The target is the bacterio-opsin activator from Haloarculaceae.

Target sequence: MKFLRVRLDPDPAFRHPMHEFIVERDGYGPTELLDWLPNDDVNTMIFRTRGDPAPYRDALSDVASLGAFEVADGPGDRFYTYAEDELSSAERDLFTAMTRVGLVVVTPVVFRTDGCIDGSVVGPATVVQSAVESVPDGVDVEVLEVSPYRTGPLEGGLN

Starting minibinder sequence: MKRLEKKLSKEELEALKEVLREAFEEGDVDVMISVIREILKSRYKELGEYIKAMLKTEEIAYKDPEAFKKIVEEFLKEN

Predicted starting complex, target first:
């Protein structure tokens, strides 16, 4: 088993409008993807963001790929967003690369205010390597950390 | 009401439980939550019931570490 942490730097074709929203506006923290459930061509996603929910909610109404969405207040200056999004083929390719069978994606996936995306996965070394190789060409990948993650009979000697 | 269609093979479930066991020994809450999320998706047929269970589990993970340890131990014992 390997743990992998990456920073992704997507071209504009892969950058979601709501990611651009927090990049271009002061007063928002990173958007954290907490959960997702694929359903046909639509991903159901749950996000957490720090900032003013009202302008964020207004911007959501302009995103053509969204079906249903809801914004709910959270503790402090945080809010939660439920969204049903019809991802583009480019966005689906990136999502598929990181959600392969046999990988555990460590939440949150962090959509940074500098336009990068930080994500971590745990899984078999071959599946982890295949995921990195499957990242679309329009997305630059920086490996931030790769380390053994102990499982089964290899414990004790790898950490 | 949306339905969950995720299934785990016996091998996939055992691999997740091994990751969960390692994360439990390391005290790695984020990995433990991530594994539990994947397991819970395979156990619920309805999205609303999964969301309720997962939100409660995440709240406990950050507010009551001893109760969270019991939850993790229960997942490790199942199947």
């Amino acid at each position: 088993m390997k743990f992998l942490r990456v920073r992704l730097d997507p071209d504009p074709a892969f950058r979601h409008p709501m990611h651009e929203f927090i990049v271009e506006r002061d007063g928002y923290g990173p958007t954290e993807l907490l959960d997702w459930l694929p359903n046909d061509d639509v991903n159901t996603m749950i996000f957490r963001t720090r900032g003013d929910p009202a302008p964020y909610r207004d911007a959501l109404s302009d995103v053509a790929s969204l079906g249903a969405f809801e914004v709910a207040d959270g503790p402090g200056d945080r809010f939660y967003t439920y969204a049903e999004d019809e991802l583009s083929s480019a966005e689906r390719d990136l999502f598929t690369a990181m959600t392969r069978v046999g990988l555990v994606v460590v939440t949150p996936v962090v959509f940074r205010t500098d336009g990068c995306i930080d994500g971590s996965v745990v899984g078999p070394a071959t599946v982890v390597q295949s995921a990195v190789e499957s990242v679309p060409d329009g997305v630059d990948v920086e490996v931030l950390e790769v380390s053994p993650y102990r499982t089964g009979p290899l414990e004790g000697g790898l950490n | 009401m949306k339905r969950l269609e995720k299934k785990l093979s016996k091998e996939e479930l055992e691999a997740l439980k091994e990751v969960l066991r390692e994360a439990f020994e390391e005290g790695d809450v984020d990995v433990m939550i991530s594994v539990i999320r994947e397991i819970l998706k395979s156990r619920y047929k309805e999205l609303g019931e999964y969301i309720k269970a997962m939100l409660k589990t995440e709240e406990i993970a950050y507010k009551d570490p001893e109760a969270f340890k019991k939850i993790v131990e229960e997942f490790l014992k199942e199947n």

Every structure and effect described here comes from computer prediction, not from measurement.

The first variant carries S34I, in the binder's second helix, where Ser34 hydrogen-bonds to both the backbone and the side chain of target Thr107. The binder bearing S34I is predicted to stick to the target worse than the running best, which remains the starting design. The variant has no reliable bound structure, but isoleucine lacks a hydroxyl, so losing those hydrogen bonds is a likely cause.

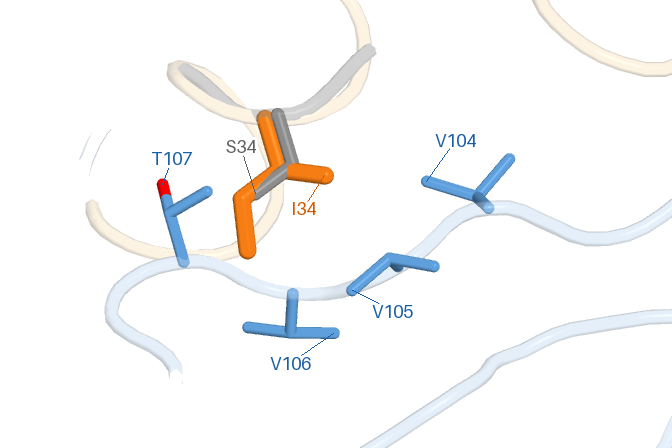
S34I overlaid on the earlier pose near target Val104 to Thr107, with the old side chain gray, the new one orange and target residues blue. The close-ups each come from a single predicted structure, whose polar contacts are dashed; the description keeps to bonds found in a majority of the models.

Next comes A15E, in the first helix, where binder Ala15 has no consistent contact with the target. The computed verdict is inconsequential, and the edit is not kept. The glutamate cannot be placed with confidence, so contacts offer no explanation.

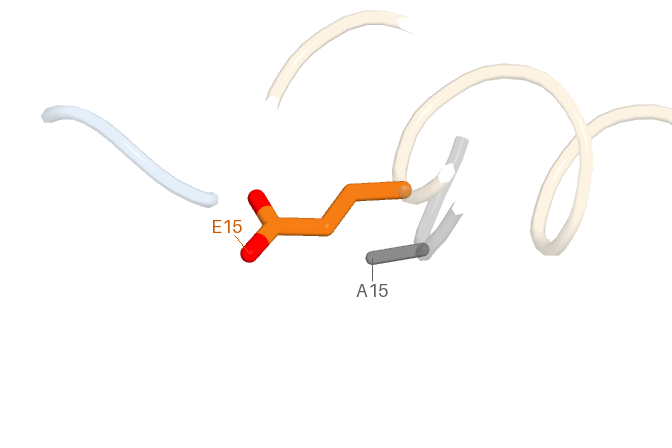
A15E, with no target residue close enough to be drawn.

One turn along, V19W replaces a binder valine that rests against target Met1 and Val122. Predicted binding moves downward, and valine stays. How this variant sits on the target is uncertain; plausibly, the large indole ring does not fit a space that suits a compact side chain.

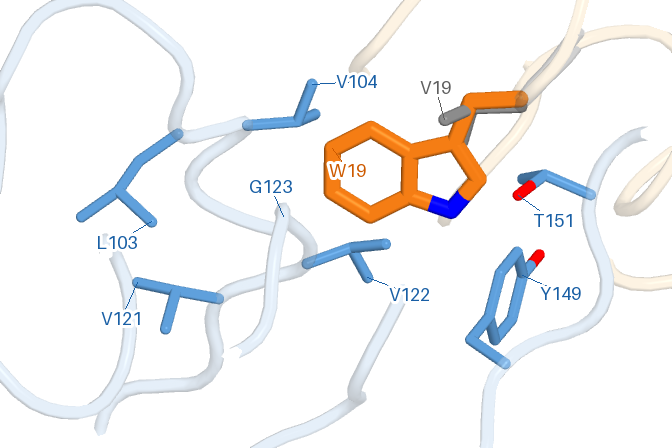
V19W overlaid on the earlier pose, with target residues including Val104, Val122 and Tyr149.

The next variant pairs E18K in the first helix with D30L in the second. Binder Glu18 has no regular partner on the target, while binder Asp30 grazes target Val106. With both edits, the binder is expected to bind much like the running best, and neither is kept. The new lysine just reaches target Met1, and the leucine brushes target Val106 and Thr107. Such glancing contacts probably bury too little surface to matter.

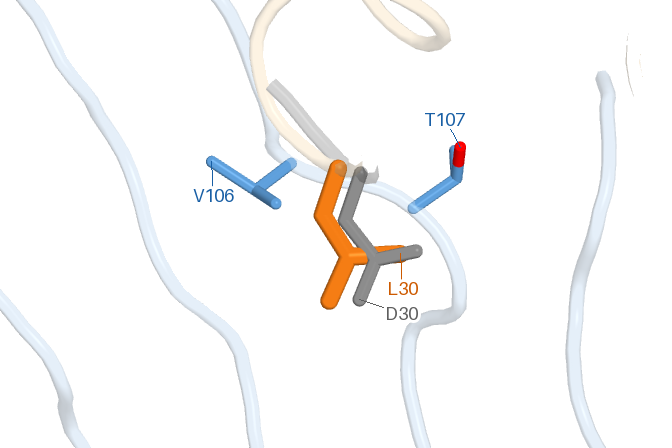
D30L beside target Val106 and Thr107.

Now take R3K, in the binder's opening loop, together with I51R, in its third helix. Neither original residue keeps up a contact with the target. Predicted binding improves, and this variant becomes the running best. Binder Lys3 still has no lasting contact, whereas binder Arg51 forms a salt bridge with target Asp35. A polar side chain may suit this acidic neighborhood better than isoleucine does, but the edits arrive together, so neither can take the credit alone.

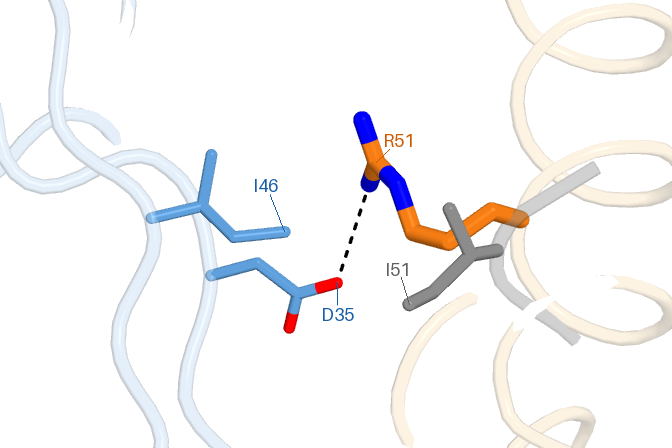
I51R beside target Asp35 and Ile46.

A15F returns to the first-helix alanine, which still makes no consistent target contact. With this edit present, the binder's hold is predicted to tighten greatly, and the variant becomes the running best. Binder Phe15 lies against target Met1, Gly102, Leu103, Val104, Gly123 and Pro124. Glycines leave the backbone accessible, and their neighbors here are nonpolar, so the ring probably covers a hydrophobic patch that alanine is too short to reach and glutamate too polar to exploit.

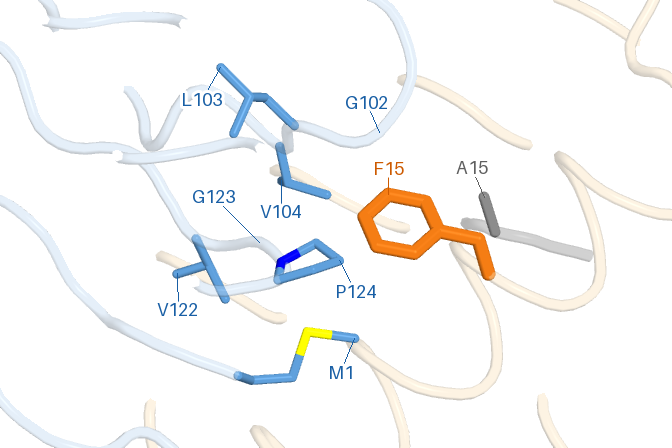
A15F among target Met1, Gly102 to Val104, and Val122 to Pro124.

D30N removes the charge from a second-helix aspartate that lightly touches target Val106 and Thr107. The resulting binder is predicted to stick about as well as the running best, which stands. Asparagine skims the same residues and target Pro108, while binder Glu22 loses contact with target Arg150 and binder Leu47 with target Tyr82. Position 30 seems too peripheral for its charge to count for much.

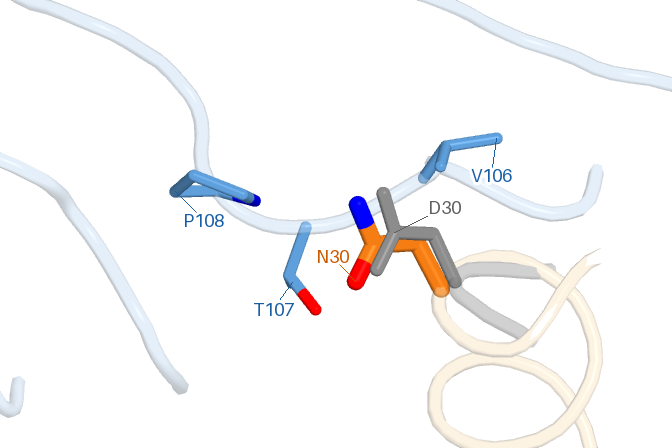
D30N beside target Val106, Thr107 and Pro108.

In the loop between the binder's first two helices, D28M replaces an aspartate that hydrogen-bonds to target Tyr149. The prediction judges this edit detrimental, and it is dropped. Methionine settles against target Phe3 and Tyr149, but the hydrogen bond is gone, and binder Val31 no longer meets that tyrosine. The new nonpolar contact apparently fails to repay these losses.

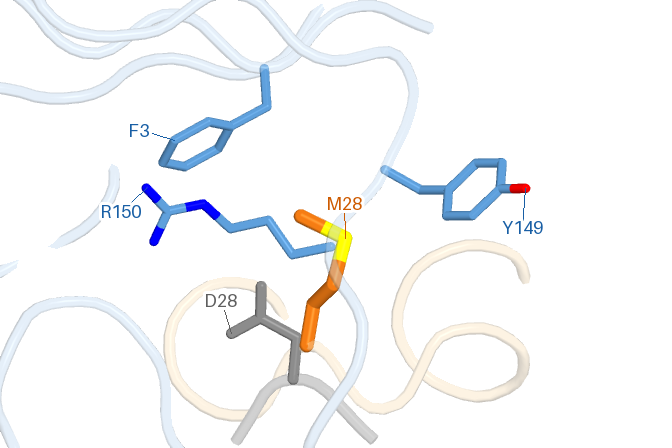
D28M with target Phe3, Tyr149 and Arg150.

V35L adds one carbon to a second-helix side chain that sits against target Val104. Predicted binding falls steeply, so the running best keeps its valine. Leucine still contacts target Val104, but binder Phe15 loses its packing on target Leu103 and Val104, and binder Val19 also parts from target Val104. The longer side chain likely props its neighbors away from the surface. An edit can preserve its own contact while spoiling those around it.

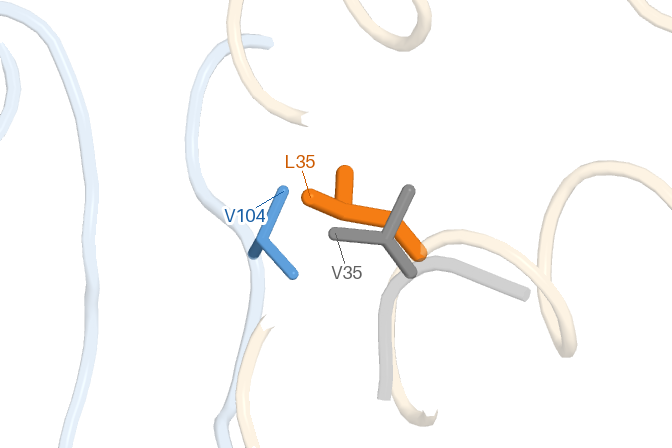
V35L beside target Val104.

E22Q neutralizes a first-helix glutamate that lies along target Tyr149 and Arg150. This variant is modelled to bind much like the running best and is not carried forward. Glutamine keeps both contacts and adds target Thr151. Despite the nearby arginine, the binder's negative charge here appears dispensable.

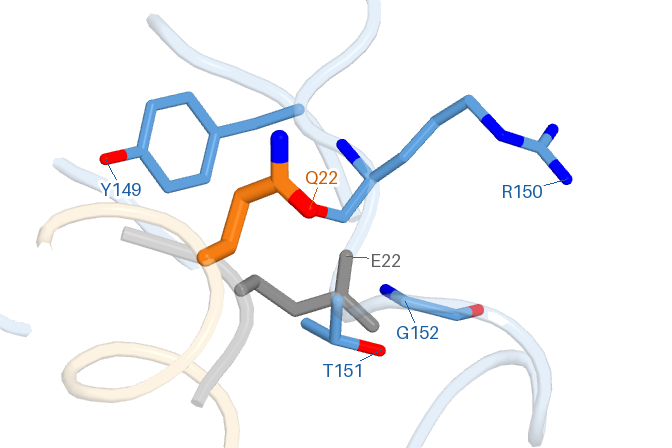
E22Q alongside target Tyr149, Arg150, Thr151 and Gly152.

F15S and V31W come as a pair. Binder Phe15 covers the target patch around Val104 and Gly123, and binder Val31, in the second helix, contacts target Val106, Val122 and Tyr149. Predicted binding deteriorates sharply against the running best, and both edits are discarded. No dependable pose emerges. Serine presumably gives up the ring's packing, and tryptophan may crowd its site, but their shares of the loss cannot be separated.

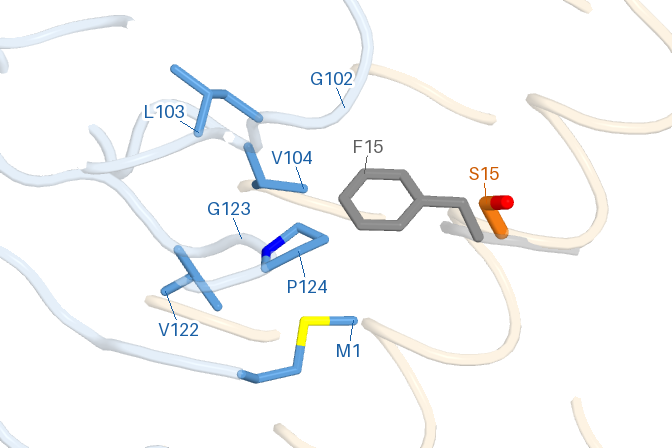
F15S overlaid on the earlier pose, with target Met1, Gly102 to Val104, and Val122 to Pro124.

S34Y puts tyrosine in place of the binder serine that hydrogen-bonds to target Thr107. With tyrosine there, the binder's hold is expected to loosen greatly, and serine is retained. The bound arrangement is again uncertain. Tyrosine has a hydroxyl, but carries it much farther from the helix. Taken with S34I, this suggests that the site needs a small side chain able to hydrogen-bond at close range.

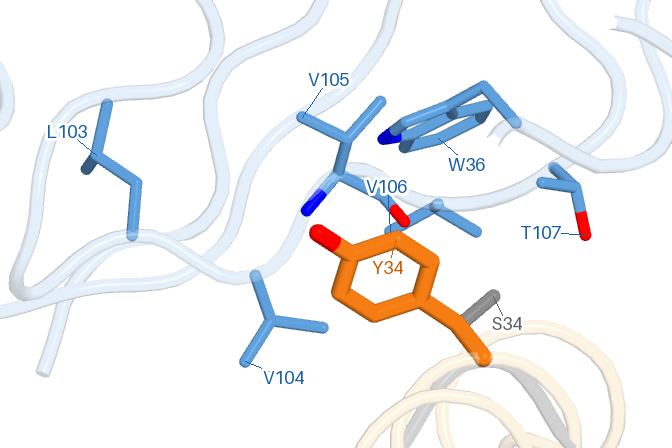
S34Y overlaid on the earlier pose, near target Trp36 and Leu103 to Thr107.

L16V shortens a first-helix leucine that only brushes target Val104. The binder bearing it is predicted to stick far worse than the running best, so leucine stays. Valine makes the same faint contact, and binder Leu47 loses touch with target Tyr82, which hardly explains so large an effect. Valine branches at its beta carbon and favors helices less than leucine does, so the cost may lie within the binder's own fold.

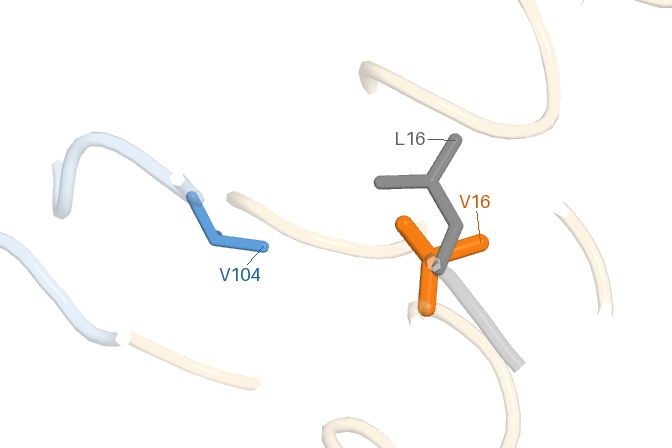
L16V beside target Val104.

Farther along that helix, A23F enlarges a binder alanine that just reaches target Tyr149. The edit comes out as inconsequential for predicted binding and is left behind. Phenylalanine presses against target Val122 and Tyr149, and binder Glu26 gains contact with that tyrosine. Meanwhile, binder Val31 trades target Tyr149 for target Phe3, and binder Val19 loses target Val104. The gains and losses plausibly cancel.

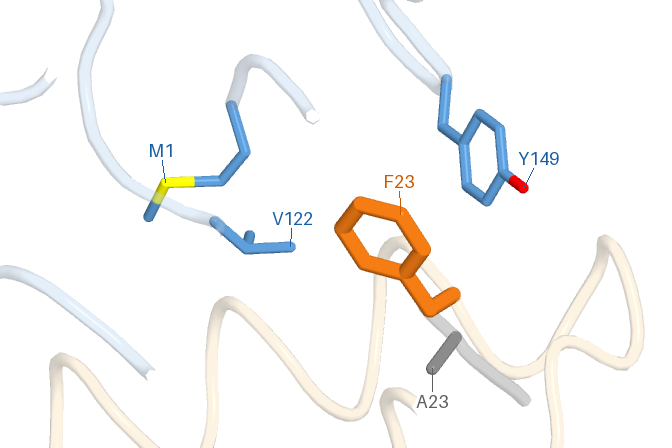
A23F with target Met1, Val122 and Tyr149.

Consider E22M together with D28N. Binder Glu22 rests on target Tyr149 and Arg150, and binder Asp28 hydrogen-bonds to the same tyrosine. Predicted binding shows no clear movement, and the running best is unchanged. Methionine keeps the glutamate's partners and adds target Met1, which binder Val19 loses; asparagine only grazes target Tyr149. Either the hydrogen bond is dispensable when the loop residue stays small and polar, or the methionine compensates for it.

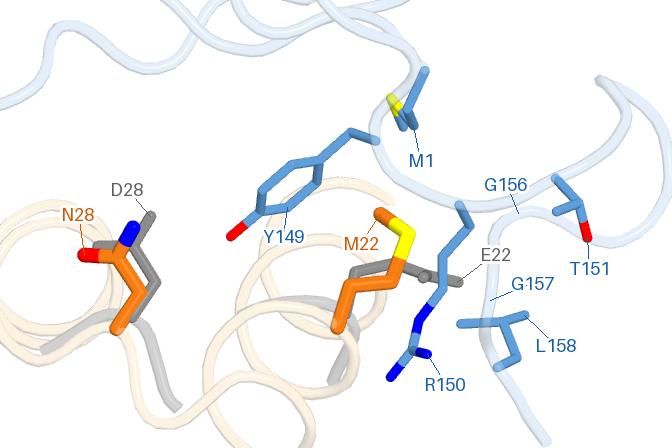
E22M and D28N, with target residues including Met1, Tyr149, Arg150 and Thr151.

E22S shortens that same glutamate, and it is accompanied by Y50V in the third helix, where binder Tyr50 both hydrogen-bonds to and leans on target Asp35. This variant is predicted to bind far more loosely, and neither edit survives. Serine holds on to target Tyr149 but not Arg150, while valine leaves target Asp35 and scarcely reaches target Leu37. Losing the tyrosine's interactions is a reasonable explanation, although no variant tests either edit alone.

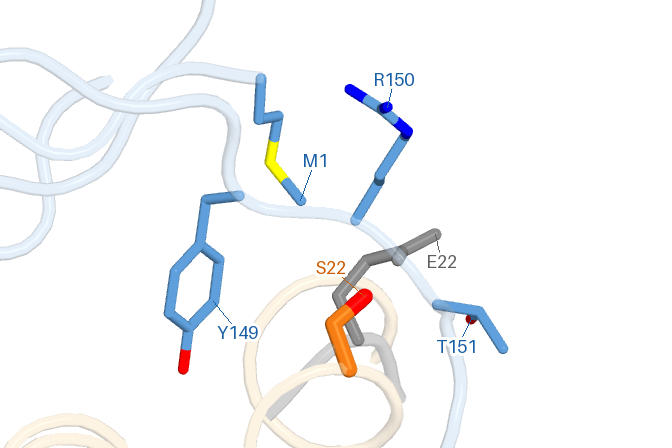
E22S with target Met1, Tyr149, Arg150 and Thr151.

E26R reverses a charge near the end of the first helix, where binder Glu26 has no persistent target contact. Computed binding improves, making this the new running best. Binder Arg26 lies against target Tyr149. Arginine's long chain and flat, positively charged tip often pair well with aromatic rings, which may account for the gain.

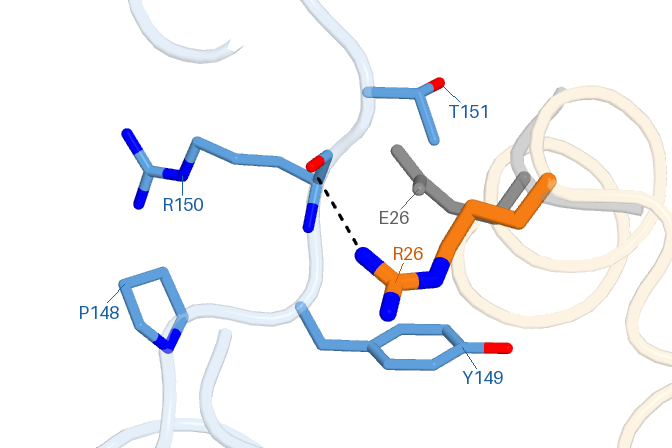
E26R alongside target Pro148, Tyr149, Arg150 and Thr151.

L16I swaps binder Leu16, with its light touch on target Val104, for an isomer. With isoleucine in place, the binder's hold is predicted to loosen, and the edit is rejected. Isoleucine packs more fully against target Val104, yet binder Phe15 loses its contacts with target Leu103 and Val104. Both replacements tried here are beta-branched, suggesting that bulk close to the backbone disturbs the first helix or the way it sits.

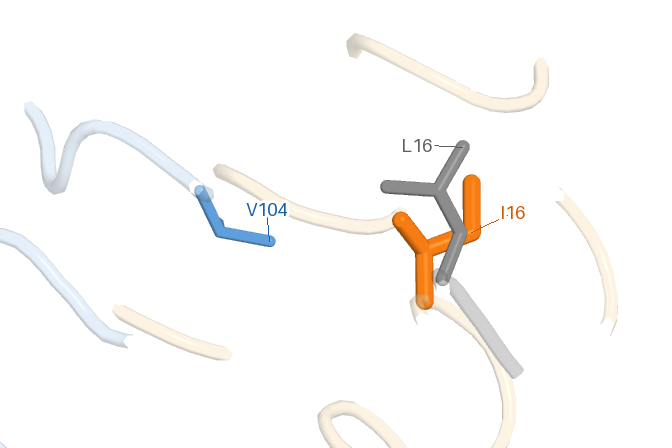
L16I beside target Val104.

R51H changes the third-helix arginine, which in the running best rests on target Ile46 and no longer shows its salt bridge to target Asp35. The binder bearing histidine is predicted to stick about as well as the running best, so arginine stays. Histidine also contacts target Ile46, implying that a sizeable polar side chain can serve here without a permanent positive charge.

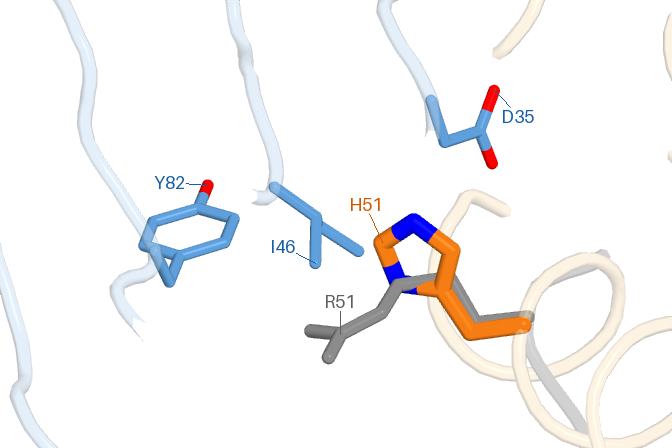
R51H with target Asp35, Ile46 and Tyr82.

The overall best design carries R3K, A15F, E26R and I51R. It has a confidently modelled interface and is predicted to bind far better than the starting design.

Final sequence: MKKLEKKLSKEELEFLKEVLREAFERGDVDVMISVIREILKSRYKELGEYRKAMLKTEEIAYKDPEAFKKIVEEFLKEN

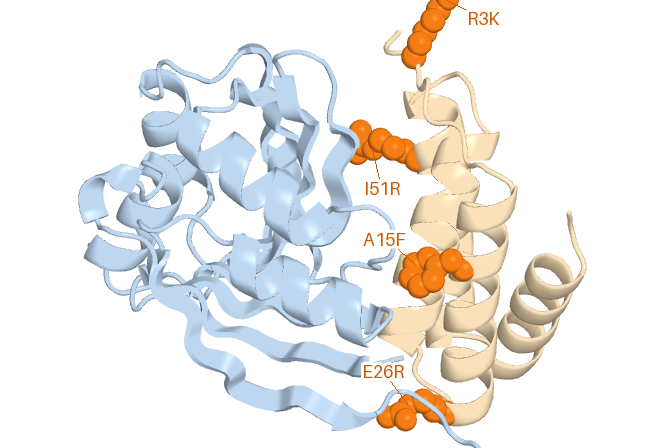
The final complex, with the target pale blue, the binder pale orange and the side chains changed by R3K, A15F, E26R and I51R as orange spheres.

The predictions favor a binder that covers the nonpolar surface around target Val104 with closely fitted side chains. Phenylalanine at binder position 15 gives the clearest gain, supported by compact valines at 19, 31 and 35 and by leucine at 16. Around target Tyr149, they favor arginine at binder position 26 and a small polar residue such as aspartate at 28, while positions 22, 23 and 30 tolerate some variety.

The favored polar contacts center on target Thr107 and Asp35. Binder Ser34 hydrogen-bonds to the threonine, binder Lys41 and Tyr50 engage the aspartate, and binder Arg37 reaches both. Arginine or histidine suits binder position 51, beside target Ile46. The roles of binder Arg37 and Lys41, like the salt bridge from binder Lys2 to target Glu84, rest on modelled contacts alone.

The predictions argue against extra bulk at binder positions 19, 34 and 35, beta-branching at 16, methionine at 28, and the pairs F15S with V31W and E22S with Y50V. They favor adding a larger side chain where it can reach unused target surface without displacing the contacts its neighbors already make.